A binder for this site had to solve two chemical problems at once. The exposed edge of a β-strand offered backbone groups that needed hydrogen-bond partners, while the helices beside it presented oily and aromatic side chains mixed with polar ones. The target was an immunity 22 family protein from an unclassified Niallia, possibly a single domain of it, and the binder was an 81-residue miniprotein.

Target sequence: MGNPGVMSLWIGNFKTKNNLKEYIEIKLDEVGDRIQSEFMNDFGMDFTSYNQDLLEISFRAVPTASLTTLLSGSSYESVILLQFVEHYGEVFSETYDSVIKL

Starting binder: MKFKLKNSKHEFEFIFLSFNDDDDEIFFFIVEFPKDDDGNSMQMLIAGSKDDFEISETRDDDGKLILYIKFGNLTLILEEV

Folding the sequences together gives this model.
Amino acid sequence: MGNPGVMSLWIGNFKTKNNLKEYIEIKLDEVGDRIQSEFMNDFGMDFTSYNQDLLEISFRAVPTASLTTLLSGSSYESVILLQFVEHYGEVFSETYDSVIKL
Amino acid sequence: MKFKLKNSKHEFEFIFLSFNDDDDEIFFFIVEFPKDDDGNSMQMLIAGSKDDFEISETRDDDGKLILYIKFGNLTLILEEV
Repeated sequence: MGNPGVMSLWIGNFKTKNNLKEYIEIKLDEVGDRIQSEFMNDFGMDFTSYNQDLLEISFRAVPTASLTTLLSGSSYESVILLQFVEHYGEVFSETYDSVIKL
Repeated sequence: MKFKLKNSKHEFEFIFLSFNDDDDEIFFFIVEFPKDDDGNSMQMLIAGSKDDFEISETRDDDGKLILYIKFGNLTLILEEV
């Protein structure tokens, strides 16, 4: 059971959608045990707390600097997103094409 | 100040923001990774009500800060570099 009151997202840039897919891919070793993805390793996650079935990714052909555009169609609570936009700003200094959310 | 996630090779800048809204305090955690040589980059954004987080701090033997940020099923361990 996730925590519905917490927005957990990663935004970034990848050359292709396949690069993003490879980044989050869970592979098996020679014995058949799961190998953590590069995503998990980069953010210090392990399989005791991480559930790949909850992971959602998106990739945009045209990158955007707008947080609200990046999260369009997301199931996150709009109140939290609006509070962030109101106090931090909605436009990043760079554009991004990729979103990973848990 | 720079941090490293435990078990990660990446050093990053950590940004913490909080806002009050009608008796609720909203926490935002932003972790910004630099671009790699291939142009790939990633930032982590975690946001929610203060009550959804459990945050603690300690120091290692060298006096460097260690932060534990727990939310849902995840625990992030940030070690000062």

Nothing was measured at the bench: all structures and binding outcomes were computed.

At the start, the binder's fourth strand paired with the target's backbone at M7, L9, I11 and N13. Binder side chains reached target W10, D42 and F43 on one side, and target Q83, F84, H87 and Y88 on the other. Each round mutated the best design so far, called the reference, and was compared with it.

## Round 1: S8P/M44Q

Provided S8P/M44Q was present, the binder's hold on the target was predicted to loosen sharply. Binder S8, in a loop, had hydrogen-bonded to the backbone of target D42, and binder M44, on the pairing strand, had rested against target W10 and F43. The variant could not be placed reliably. Proline cannot donate a hydrogen bond and glutamine brings a polar amide among aromatic rings, so either could have been responsible.

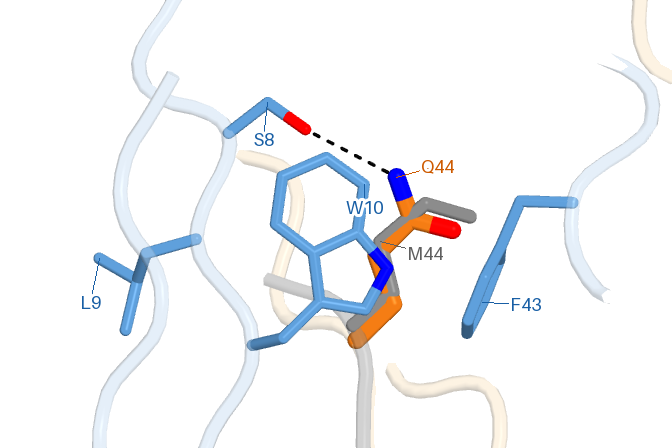
M44Q is shown with target S8, L9, W10 and F43, with the old side chain gray, the new one orange and target residues blue. Here and below, any dashes link polar atoms that lie close in one sampled model; the text goes by what most predictions agree on, which may be fewer bonds.

## Round 2: D21E/K35P

Benchmarked against the reference, D21E/K35P ranked about equally for predicted binding. On the second strand, binder D21 had hydrogen-bonded to target Q83, which the longer glutamate only grazed. In a loop, proline gave up K35's faint contact with target E94. Neither interaction appeared essential, and the reference stayed.

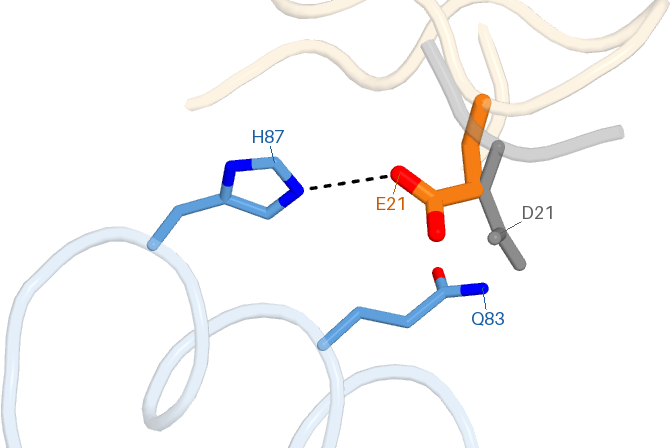
D21E is shown with target Q83 and H87.

## Round 3: F33M/N73Q

F33M/N73Q gave a binder expected to be about as tight as the reference, and was not kept. Methionine preserved the third strand's contact with target F43 and also reached target D42, suggesting that an aromatic ring was optional here. Binder loop position 73 only brushed target S49 with either amide.

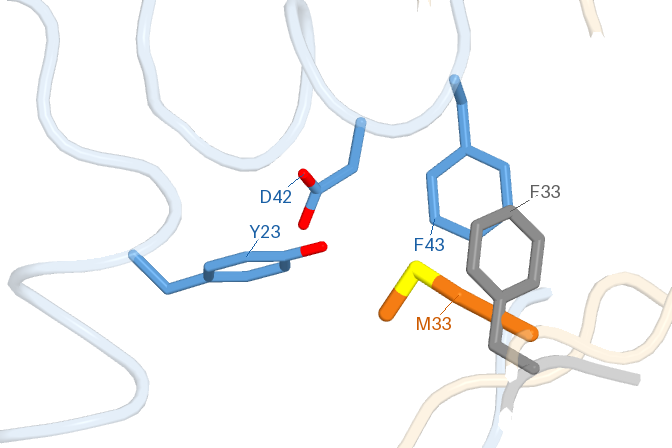
F33M is shown with target Y23, D42 and F43.

## Round 4: L5Y/L17E

Under L5Y/L17E, modelled affinity held steady, so the reference stood. On the first strand, tyrosine kept leucine's contact with target F43 and spread to target D42 and G44. On the second, glutamate replaced a nonpolar contact with target Y88 by a hydrogen bond. Such bonds must repay the cost of shedding water, which may be why the new contacts brought no net gain.

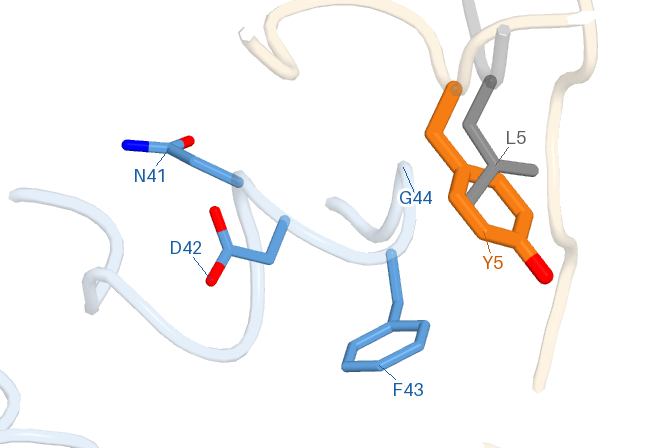
L5Y is shown with target N41, D42, F43 and G44.

## Round 5: D24R/N40W

With D24R/N40W, predicted affinity was raised, and the variant became the reference. Binder D24, on the third strand, had made no lasting contact, and arginine just reached target V79. Loop residue N40 had lain against target F14, whereas tryptophan skimmed target Y23 and D42. These light contacts explained little. Later models of this design's successor showed binder R24 salt-bridged to target E77 and binder W40 against target F14 and Y23, so either might have helped.

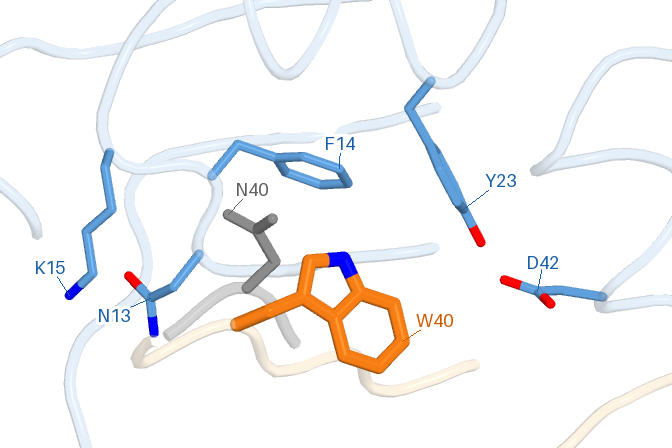
N40W is shown with target N13, F14, K15, Y23 and D42.

## Round 6: F28M/Q43T

With F28M/Q43T in place, the binder's hold was predicted to tighten, and both mutations were carried forward. On the third strand, methionine kept phenylalanine's contacts with target Q83 and F84. On the pairing strand, threonine kept the backbone bond to target I11 and nestled against that residue, giving up glutamine's contacts with target F92 and Y96. Binder I15 and L17 also settled against target H87. Threonine's preference for strands and methionine's flexibility were both plausible contributors.

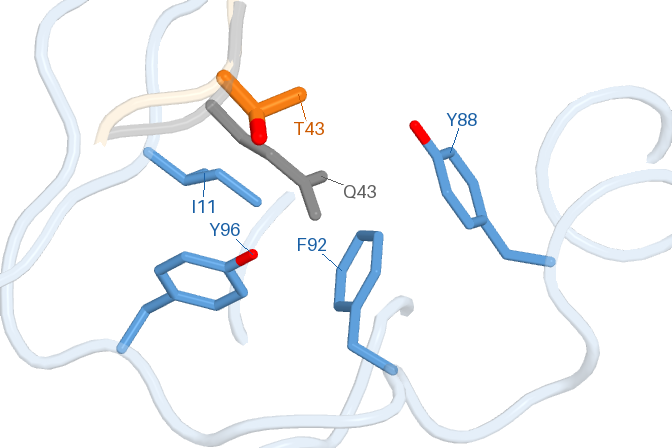
Q43T is shown with target I11, Y88, F92 and Y96.

## Round 7: L45R/D52N

Against the reference, L45R/D52N ranked far lower for predicted binding. Binder L45 had paired its backbone with target L9 and tucked its side chain among target L71, F84 and Y88, while binder D52, in a loop, had touched target V6. No dependable arrangement of the complex emerged. Burying arginine's charge in that oily pocket seemed the likelier cause, although D52N was not tested alone.

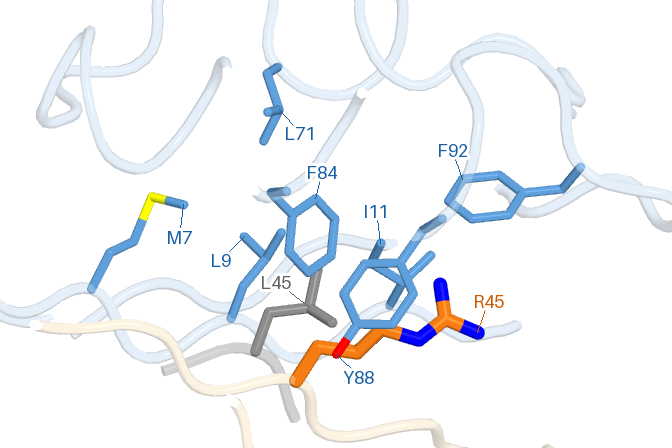
L45R is shown with target M7, L9, I11, L71, F84, Y88 and F92.

## Round 8: S8N/E32K

S8N/E32K produced a binder computed to be looser than the reference. Asparagine retained serine's bond to the backbone of target D42, but nearby binder H10 lost its hydrogen bond and contact with that residue. On the third strand, lysine traded glutamate's hydrogen bond to target Y88 for a salt bridge with target E94 and a bond to target Y96. The new charge pair apparently did not offset the losses, which included binder M28's contact with target F84.

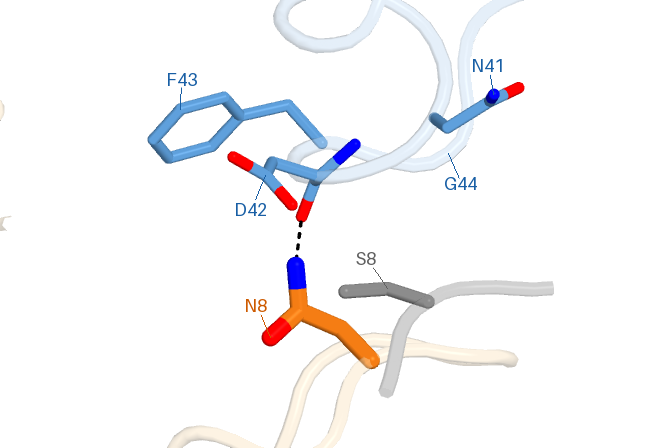
S8N is shown with target N41, D42, F43 and G44.

## Round 9: S41M/G48S

Under S41M/G48S, predicted affinity went down steeply. Both positions, at opposite ends of the pairing strand, had touched the target only lightly. Methionine now pressed against target W10, F14 and F43, and serine hydrogen-bonded to target G5. However, the binder shifted: its M42 left target W10 and took up backbone pairing with target I11, previously the partner of binder T43. The attractive new contacts seem to have come with a slip in strand alignment.

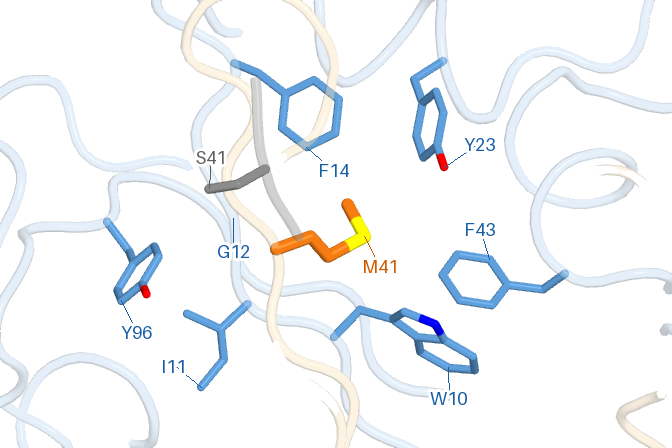
S41M is shown with target W10, I11, G12, F14, Y23, F43 and Y96.

## Round 10: L5D/F33W

Relative to the reference, L5D/F33W greatly lowered the expected affinity. Aspartate lost leucine's contact with target F43 and only skirted target N41 and G44. Tryptophan touched target D42 and F43, as phenylalanine had, but binder S8 and H10 both lost their hydrogen bonds to target D42. An acid near target D42 may have been repelled, or the larger ring may have crowded the patch.

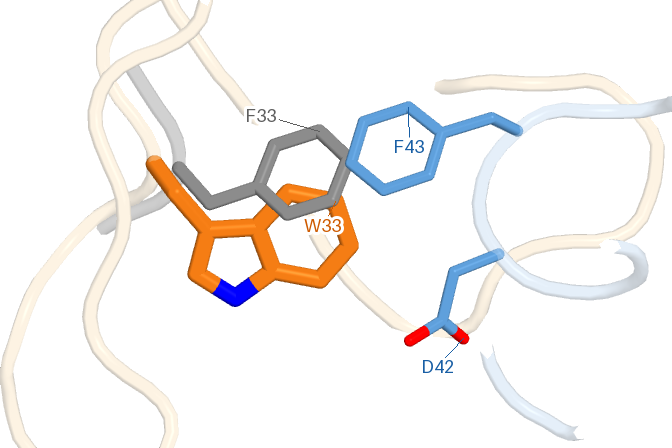
F33W is shown with target D42 and F43.

## Round 11: I46E/A47I

Once I46E/A47I was present, the binder's hold was predicted to loosen markedly. Both residues lay on the pairing strand. Glutamate gained a hydrogen bond to target S8, which binder I46 had only brushed. Isoleucine at 47 kept alanine's backbone bond to target M7 and contact with target I80, but lost target F84. Binder M28 and I30 also lost contacts with that helix, so the branched side chain may have wedged it away, though a partly buried glutamate could also have been costly.

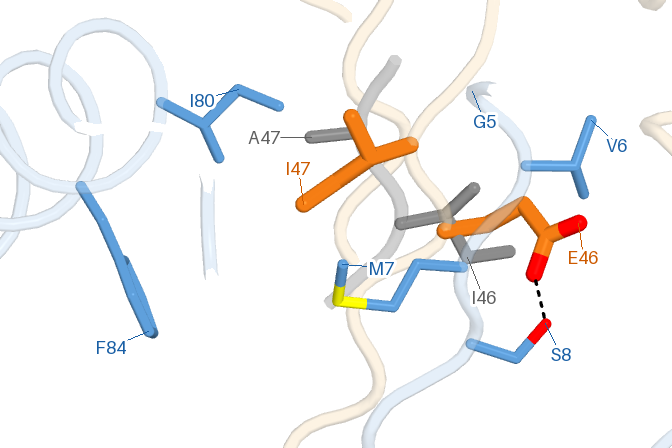
I46E/A47I is shown with target G5, V6, M7, S8, I80 and F84.

## Round 12: W40N/N73V

Benchmarked against the reference, W40N/N73V ranked about level for modelled binding and was not adopted. Restoring asparagine exchanged tryptophan's fit against target F14 and Y23 for glancing contacts. Valine turned a marginal loop position into one touching target M45, S49 and Y50, while the hydrogen bonds from binder S8 and H10 to target D42 disappeared. Gains and losses may have cancelled, or binder W40 may have contributed little.

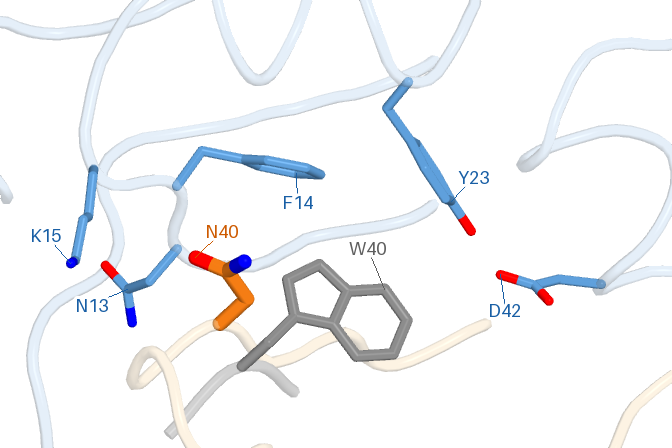
W40N is shown with target N13, F14, K15, Y23 and D42.

## Round 13: R24H/M28P

R24H/M28P yielded a binder predicted to be far looser than the reference. Histidine lost arginine's salt bridge with target E77 and found no stable partner. Proline lay against target H87 and Y88, whereas methionine had met target Q83 and F84. Because proline lacks a backbone NH, it probably distorted the binder's third strand, but its effect could not be separated from the lost charge.

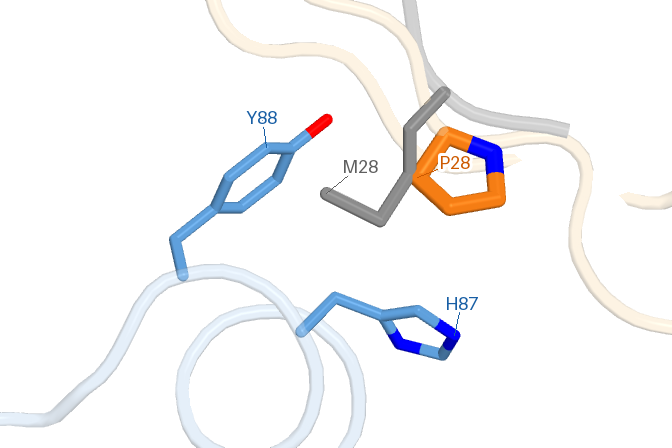
M28P is shown with target H87 and Y88, with the old binder laid onto the new pose.

## Round 14: L45M/A47G

Under L45M/A47G, computed affinity held about steady, leaving the reference unchanged. Both positions kept their backbone bonds, to target L9 and M7 respectively. Methionine stayed in nonpolar surroundings, among target L9, I11, F84 and F92, while glycine gave up alanine's contacts with target I80 and F84. Read with rounds 7 and 11, this suggested that binder position 45 needed an oily side chain and position 47 a small one.

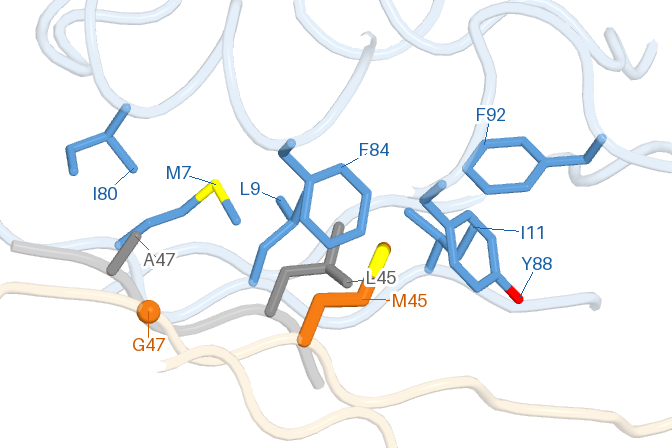
L45M/A47G is shown with target M7, L9, I11, I80, F84, Y88 and F92.

## Round 15: L5Y/I30F

With L5Y/I30F, predicted affinity was lowered relative to the reference. Tyrosine contacted target F43 just as leucine had. On the third strand, phenylalanine kept isoleucine's contacts with target F84 and Y88 but lost target H87, and binder E32 lost its hydrogen bond to target Y88. Since L5Y had been tolerated in round 4, the ring at position 30 was the stronger suspect, although that earlier variant differed elsewhere.

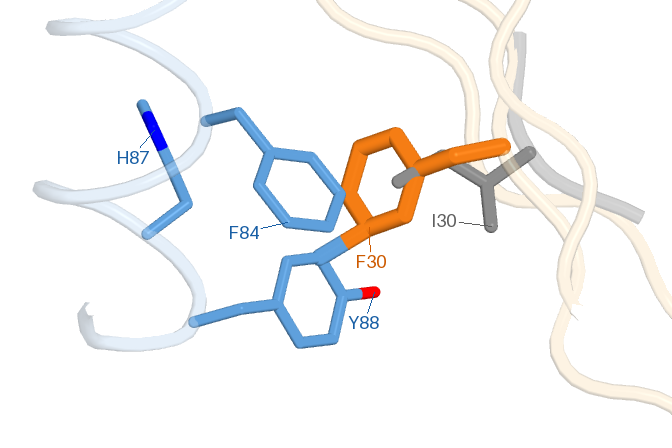
I30F is shown with target F84, H87 and Y88.

## Round 16: I15R/R24L

Provided I15R/R24L was present, the binder's hold was expected to loosen greatly. On the second strand, binder I15 had leaned on target H87, whereas arginine merely grazed target Y88, and binder L17 lost target H87 too. Leucine at 24 could not replace the salt bridge to target E77. As in round 13, removing binder R24 accompanied a large drop, but again a second mutation could have shared the blame.

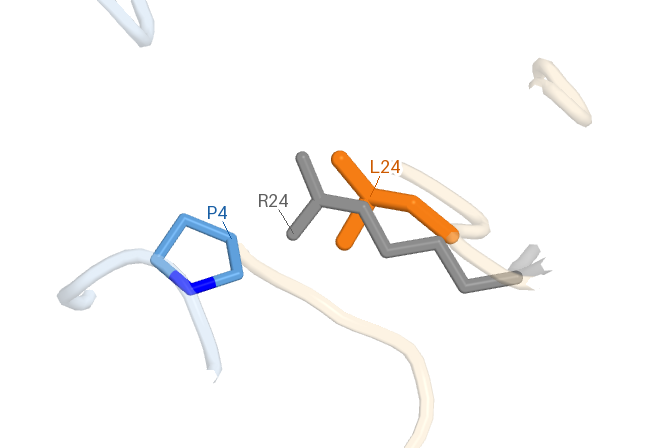
R24L is shown with target P4, with the old binder laid onto the new pose.

## Round 17: F33M/K35L

Against the reference, F33M/K35L ranked higher for predicted binding and was kept. Methionine retained phenylalanine's contact with target F43 but not with target D42. In the adjoining loop, leucine abandoned lysine's salt bridge with target E94 and lay against target D42 instead. Binder W40 gained a hydrogen bond to the backbone of target N13. F33M had brought no gain in round 3, which pointed tentatively to K35L or the combination, perhaps through a better-seated loop.

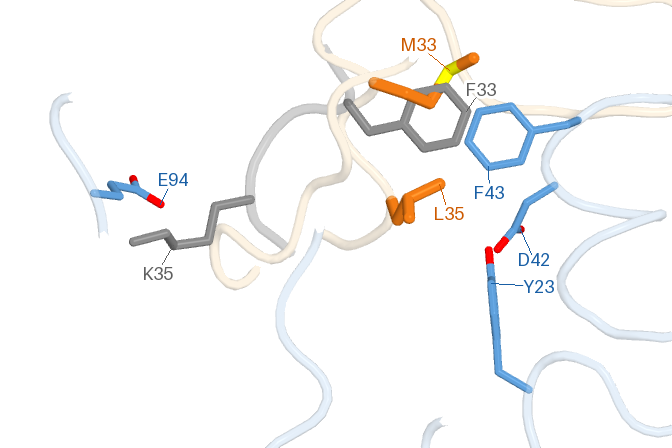
F33M/K35L is shown with target Y23, D42, F43 and E94.

## What the target wanted

The best design overall carried D24R/F28M/F33M/K35L/N40W/Q43T. Its predicted binding was far better than the starting binder's, and its interface was modelled with confidence.

Final binder: MKFKLKNSKHEFEFIFLSFNDDDREIFMFIVEMPLDDDGWSMTMLIAGSKDDFEISETRDDDGKLILYIKFGNLTLILEEV

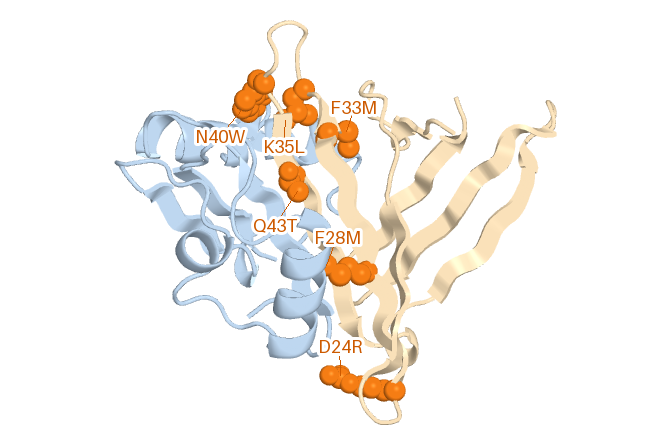
The whole final complex is shown with the target pale blue, the binder pale orange and side chains that differ from the start as orange spheres.

The predictions favored a binder strand held in register, with positions 43, 45 and 47 bonded to the backbone of target I11, L9 and M7. Threonine suited position 43, leucine or methionine suited 45, and alanine or glycine suited 47.

On one flank, they favored uncharged, largely nonpolar side chains at binder positions 5, 33, 42 and 44 around target F43 and W10, with leucine at 35 and binder S8 and H10 meeting target D42. Tryptophan at binder position 40 covered target F14 and Y23, though its own value remained uncertain. On the other flank, they favored methionine at 28 and isoleucine at 30 against the helix bearing target F84, and arginine at 24 opposite target E77.

Because mutations always came in pairs, these preferences were inferences. The predictions argued against charged or polar groups in the oily patches, proline in a strand or at binder position 8, extra bulk at binder positions 30 and 47, and new contacts won by shifting the paired strand.